Q: The target is an unannotated protein from Actinomycetota, possibly a single domain of it.

Its sequence is: MRIDWDTVPEAPGMRPGAVRQWVAGEQVSLTRVVTRPDAVFDGRLHHHPHEQWLVMLAGELRLEIDGERFDVTTGDLVLFQPHTVHGAVGVGSEGAEYYEWFAPARYDGLPGYVGRSPPTWKERA

The starting binder is this nanobody: QVQLVESGGGLVQAGGSLRLSCVVSGSVSNVFAIGWYRQAPGKQRELVAAIYSLNLISYVDSVKGRFTISKDNAKKTVYLQMNSLKPEDTADYFCNLRIAFRPGGQVWGQGTQVTVSS

Modelled complex:
Amino acid sequence: MRIDWDTVPEAPGMRPGAVRQWVAGEQVSLTRVVTRPDAVFDGRLHHHPHEQWLVMLAGELRLEIDGERFDVTTGDLVLFQPHTVHGAVGVGSEGAEYYEWFAPARYDGLPGYVGRSPPTWKERA
Amino acid sequence: QVQLVESGGGLVQAGGSLRLSCVVSGSVSNVFAIGWYRQAPGKQRELVAAIYSLNLISYVDSVKGRFTISKDNAKKTVYLQMNSLKPEDTADYFCNLRIAFRPGGQVWGQGTQVTVSS
Repeated sequence: MRIDWDTVPEAPGMRPGAVRQWVAGEQVSLTRVVTRPDAVFDGRLHHHPHEQWLVMLAGELRLEIDGERFDVTTGDLVLFQPHTVHGAVGVGSEGAEYYEWFAPARYDGLPGYVGRSPPTWKERA
Repeated sequence: QVQLVESGGGLVQAGGSLRLSCVVSGSVSNVFAIGWYRQAPGKQRELVAAIYSLNLISYVDSVKGRFTISKDNAKKTVYLQMNSLKPEDTADYFCNLRIAFRPGGQVWGQGTQVTVSS
């Protein structure tokens, strides 16, 4: 089935200046994320049991994975293995738009979710 | 082919107002951002304001509270309302459109001059 993004509720992203839309199938969930250039990053990292993928659609995003930082741009593809400590730590001067998806499906960003929150946050250094 | 046509620039006294318009012609899909940049003589082009996907809006700090970006999807037009203009706002103002799913995907307009006199 084709997904119509105009029917999907918007939710806050992980930081001020980011917004996301969250959809879930039976086995996989996906988020569309938009981040403006002046979003505020606090350097917080997290981990979760879900395998996570990210594909860049526009702009530039700075990621940290297992203590290594790198930039990703349009067309780049990233795998976050289960339990890997990671997070977005910056955004380019043009902002960023990307998809992320999770297996098994992750529901904690959906409206009305009352289950456990799977992200385990790390303290900032 | 997508084209951007700016209008609404001109000469105005400090404290005055102008509204810039950018009309988008042609077919475009997957728009990531549309907005305004400016370039003063001898300076680098800077972002002024943009509307991103999911209706996020960003402004450069020097225009917050004075400038407002908006769009009319039916008219395929983006606006920059510039209030409380200052001489330091004098620049060429350019409309810019950025396209997702395409590396380097962007379109520039030809620009419209704004001059703010003391």

What site does it cover?

A: Mostly strands and nearby loops, where the target's nonpolar V19, V34 and L57 mix with acidic D38, E94 and E97. Numbering runs sequentially along each chain, not by an antibody scheme. All structures and binding outcomes here are computed, not measured.

Q: Call the best design so far the template. What happens with L54->W and I57->R together?

A: In the binder's CDR2, L54 rests against target E10, V19, Q21 and V34, while I57 only grazes target R36. Predicted affinity decreases sharply, and no reliable pose emerges. Tryptophan may be too bulky, or arginine may be repelled by R36, but the substitutions cannot be judged separately.

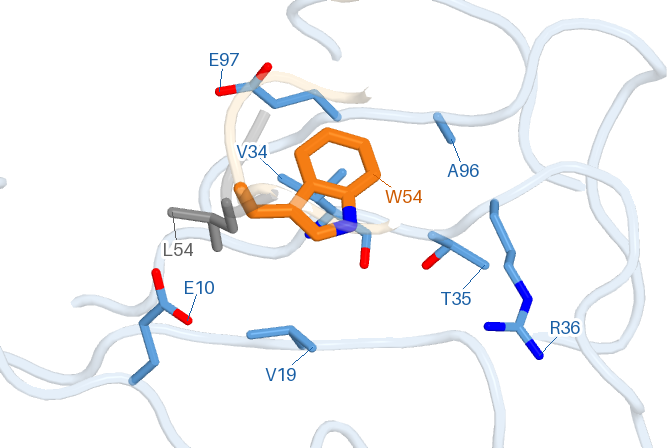
L54->W is overlaid on the earlier pose near target E10, V19 and V34, with the old side chain gray, the new one orange and target residues blue. In every panel, a dashed line is a polar contact in that particular model; the text follows the consensus of the predictions, so the two can differ.

Q: What about F32->N?

A: F32, in CDR1, lies against target A58 and the stretch from E94 to E97. This design is predicted to bind far worse and cannot be placed with confidence. A small polar amide probably cannot replace the ring's broad packing surface.

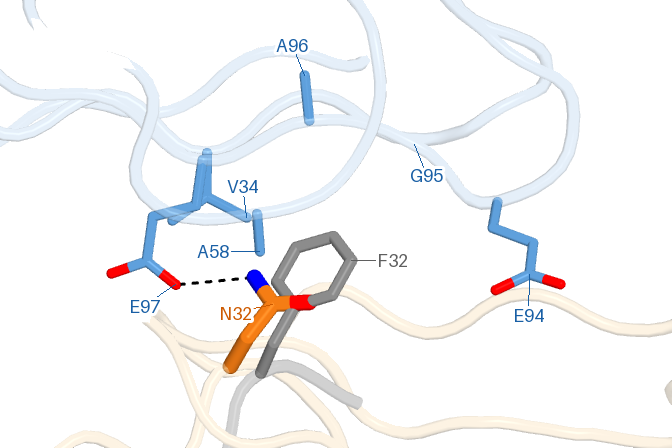
F32->N is shown with target A58 and E94 through E97.

Q: And P103->R?

A: P103, in CDR3, touches target T74. Predicted affinity increases, and this design becomes the template. Arginine keeps that contact, hydrogen-bonds to the T74 backbone and forms a salt bridge with target D76. A flexible, positive side chain plausibly suits this acidic spot, though removing proline's rigidity may also help.

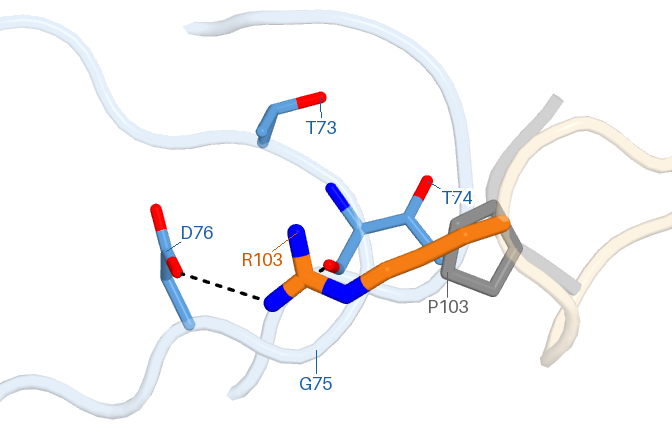
P103->R appears beside target T74 and D76.

Q: What does F101->W do?

A: F101, also in CDR3, leans on target L57, and their backbones share a hydrogen bond. Predicted affinity is essentially unchanged, so the template keeps phenylalanine. Tryptophan preserves both interactions and reaches target Y99, apparently without net benefit in this setting.

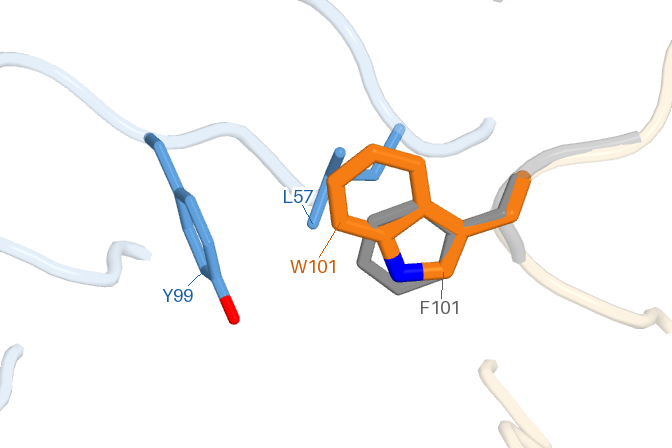
F101->W is drawn with target L57 and Y99.

Q: How about F32->Y with N55->F?

A: F32 covers target A58 and E94 through E97, while N55 in CDR2 just brushes target E10. The pair is predicted to bind much worse, leaving no trustworthy pose. Burying tyrosine's hydroxyl could be costly, as could placing a greasy ring near E10; either substitution may be responsible.

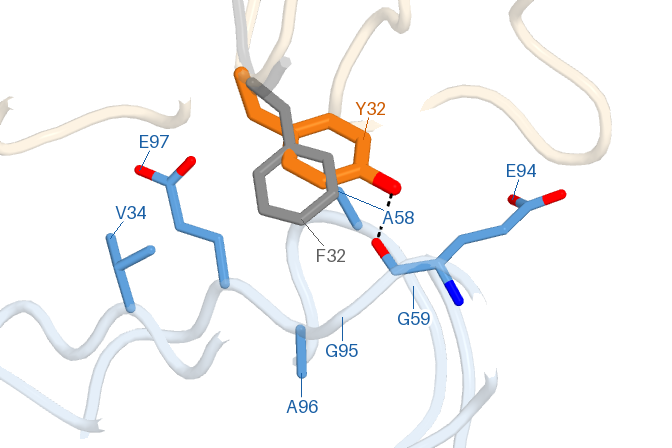
F32->Y is shown among target A58, E94, G95 and E97.

Q: What happens with L54->Y alone?

A: In the template, L54 contacts target E10, V19, Q21, R32 and V34. Predicted affinity decreases steeply, and the binder's placement is uncertain. The larger, rigid ring may not fit where leucine sits, given the loop's present shape.

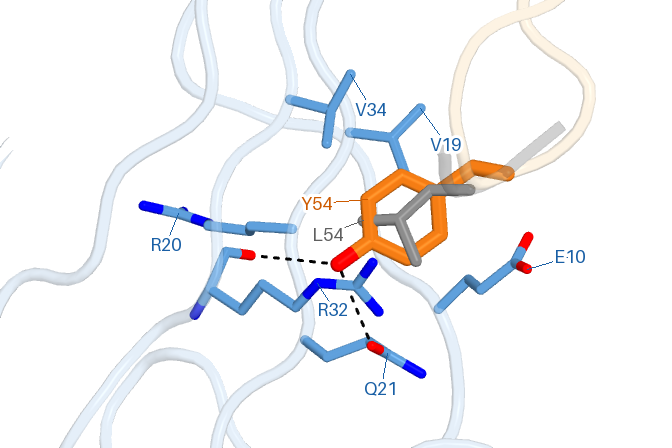
L54->Y appears with target E10, V19, Q21, R32 and V34.

Q: And L54->E with R98->T?

A: L54 occupies that same patch, and R98 in CDR3 makes a salt bridge with target E94. There is a large decrease in predicted affinity, with no dependable pose. Glutamate brings negative charge toward target E10, and threonine cannot form the salt bridge, so both could contribute.

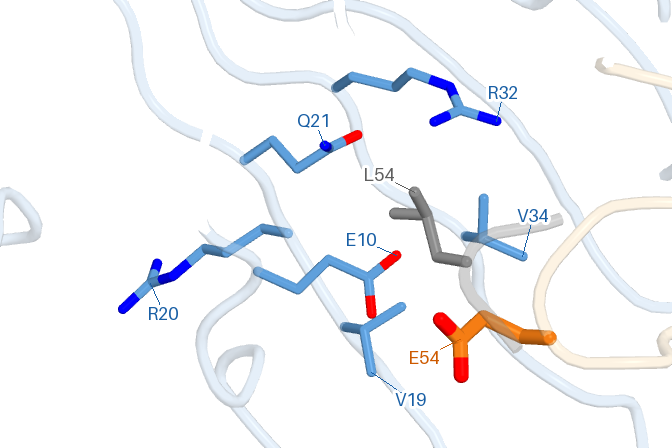
L54->E is drawn near target E10, V19, R32 and V34.

Q: What about F101->I?

A: F101 meets target L57 through both side chain and backbone. The design is predicted to bind worse, so phenylalanine stays. Isoleucine retains both interactions, leaving the loss unexplained by contacts; a flat aromatic ring may cover this surface better than a branched chain.

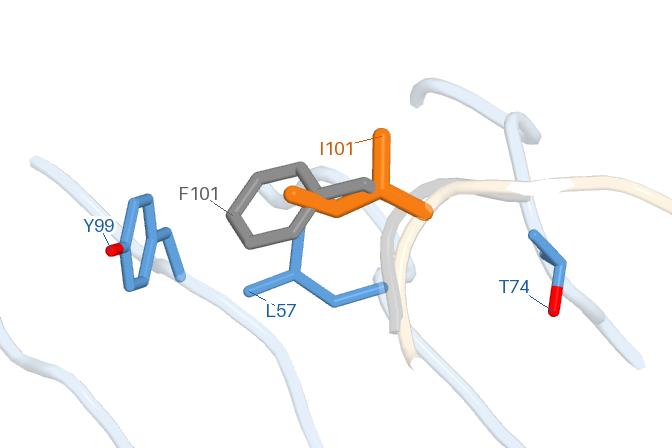
F101->I is shown beside target L57, T74 and Y99.

Q: How does F32->V fare?

A: It replaces the ring lying on target A58 and E94 through E97. Predicted affinity decreases greatly, and no convincing pose remains. Since nonpolar valine fares poorly, as asparagine does, the position probably needs phenylalanine's size and shape as well as its hydrophobicity.

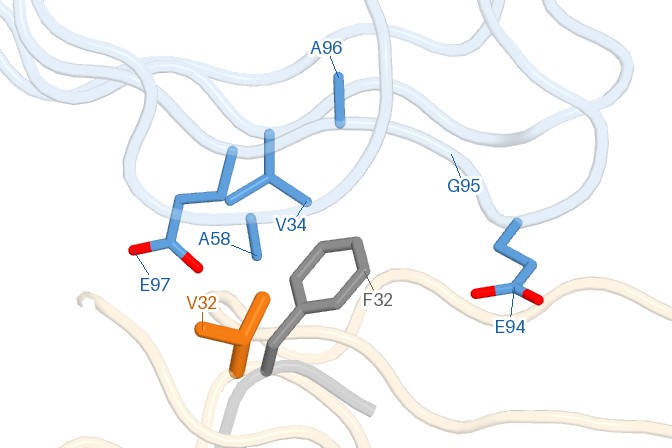
F32->V appears with target V34, A58 and E94 through E97.

Q: And R103->K?

A: R103 touches target T74, hydrogen-bonds to its backbone and pairs with target D76. The design is predicted to bind about equally well, and the template keeps arginine. Lysine retains only the packing against T74, suggesting that arginine's specific bonds matter less than a long positive side chain or the absence of proline.

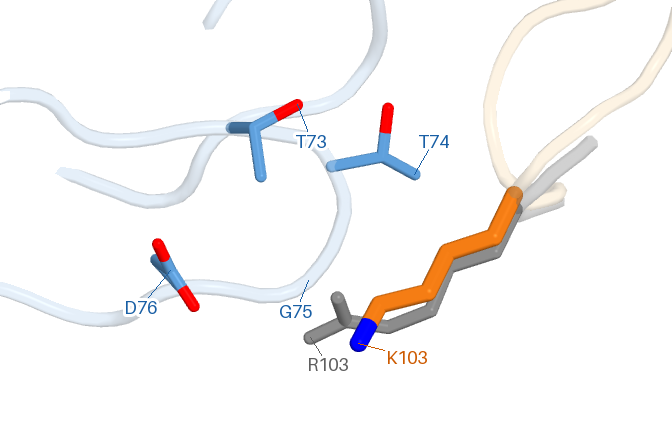
R103->K is drawn alongside target T73 through D76.

Q: What happens with S53->G and L54->Y together?

A: S53, in CDR2, touches target V34 and hydrogen-bonds to target E97; L54 sits against target E10, V19, Q21, R32 and V34. This design is predicted to bind better, and both substitutions enter the template.

G53 hardly reaches V34, while Y54 lies against target D6 and E10 and hydrogen-bonds to D6, in a helix. Binder L56 gains contact with target R36, and binder I57 gains a backbone hydrogen bond to it. Framework K64 loses its salt bridge with target D38. Because tyrosine alone is so damaging, glycine makes the difference, probably by giving the loop room or flexibility to redirect the ring.

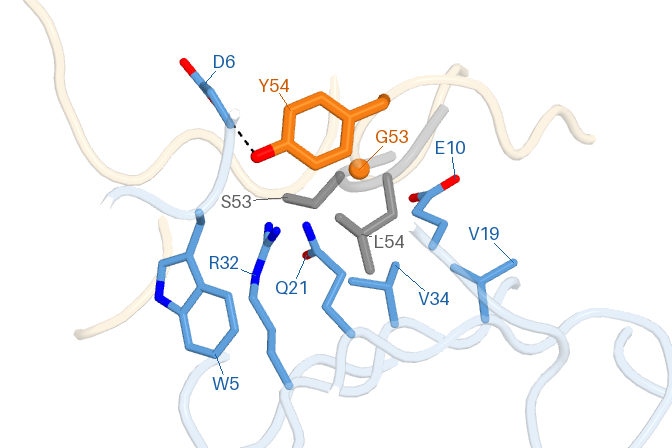
S53->G and L54->Y are shown with target D6, E10, V19 and V34.

Q: What does L56->E do?

A: L56, in CDR2, nestles among target G17, V19, V34, T35 and R36. Predicted affinity decreases drastically, without a credible pose. A carboxylate likely pays heavily for shedding water beside the two valines, even with R36 nearby.

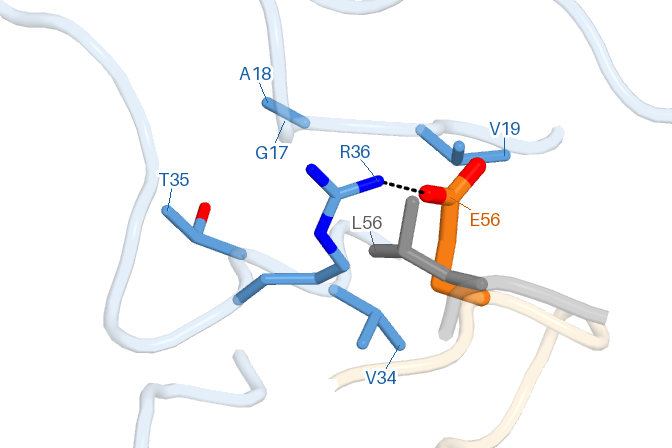
L56->E appears among target G17, V19, V34, T35 and R36.

Q: How about I57->H?

A: I57 engages target R36 through a backbone hydrogen bond. The design is predicted to bind far worse. Histidine keeps that bond, while binder F101 loses the contact it has with target Y99 in the current template. This hardly explains so large a drop; an indirect effect on the binder's shape is possible.

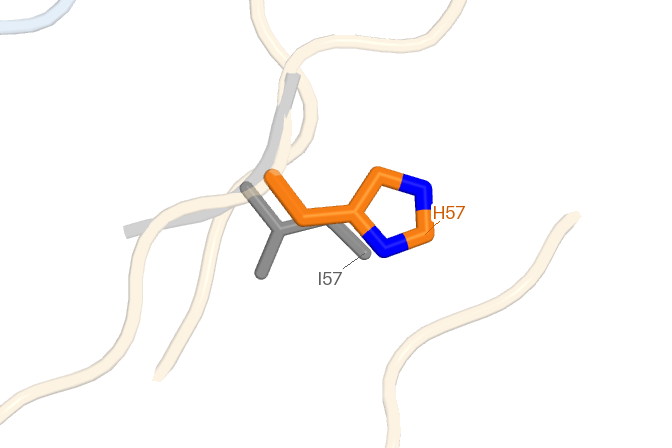
I57->H is shown with no target residue close enough to draw.

Q: And F101->W on this template?

A: F101 now touches target L57 and Y99, with its backbone hydrogen bond to L57 intact. Predicted affinity increases, so tryptophan joins the template. Its partners are the same, so contacts alone do not explain the gain. The substitution is neutral before the CDR2 changes, which may seat the binder so that a broader ring fits more snugly.

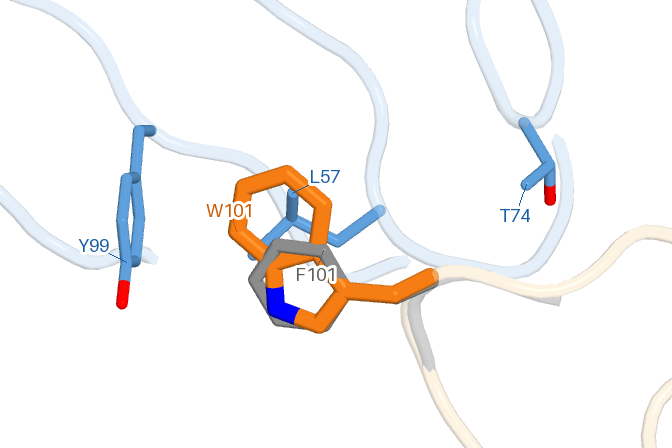
F101->W is drawn beside target L57, T74 and Y99.

Q: What about Y54->L?

A: Y54 rests on target D6 and E10 and hydrogen-bonds to D6. With leucine restored, the design is predicted to bind worse, so tyrosine stays. Leucine touches E10 and makes a backbone hydrogen bond with it, but misses D6. This suggests that, beside G53, tyrosine's reach and hydroxyl make a contribution of their own.

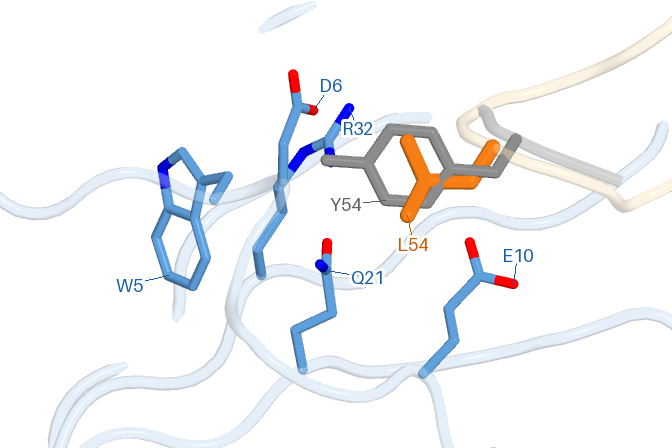
Y54->L appears with target W5, D6 and E10.

Q: Which design comes out best overall?

A: The one carrying S53->G, L54->Y, F101->W and P103->R. It is predicted to bind far better than the starting nanobody, although confidence in its modelled interface is moderate.

Its sequence is: QVQLVESGGGLVQAGGSLRLSCVVSGSVSNVFAIGWYRQAPGKQRELVAAIYGYNLISYVDSVKGRFTISKDNAKKTVYLQMNSLKPEDTADYFCNLRIAWRRGGQVWGQGTQVTVSS

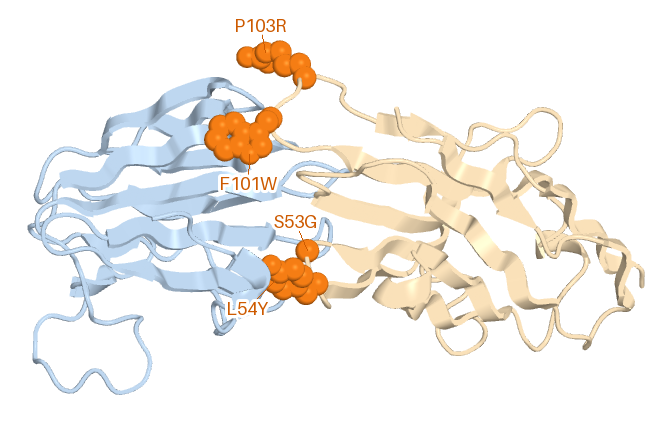
The whole complex shows the target in pale blue and the binder in pale orange, with side chains that differ from the start as orange spheres.

Q: What does this target want from a binder?

A: The predictions favor phenylalanine at binder position 32 against target A58 and G95 through E97, and leucine at 56 against target V19 and V34. They favor tyrosine at 54 reaching target D6, provided glycine precedes it, and an aromatic ring at 101 over target L57 and Y99, preferably tryptophan once that CDR2 pair is present. At 103, arginine or lysine suits the area around target T74. Isoleucine is worth keeping at 57, as is R98 opposite target E94, though R98 is never changed alone.

They disfavor small side chains at 32, negative charge at 56, histidine at 57, isoleucine at 101, and tyrosine at 54 while serine remains at 53.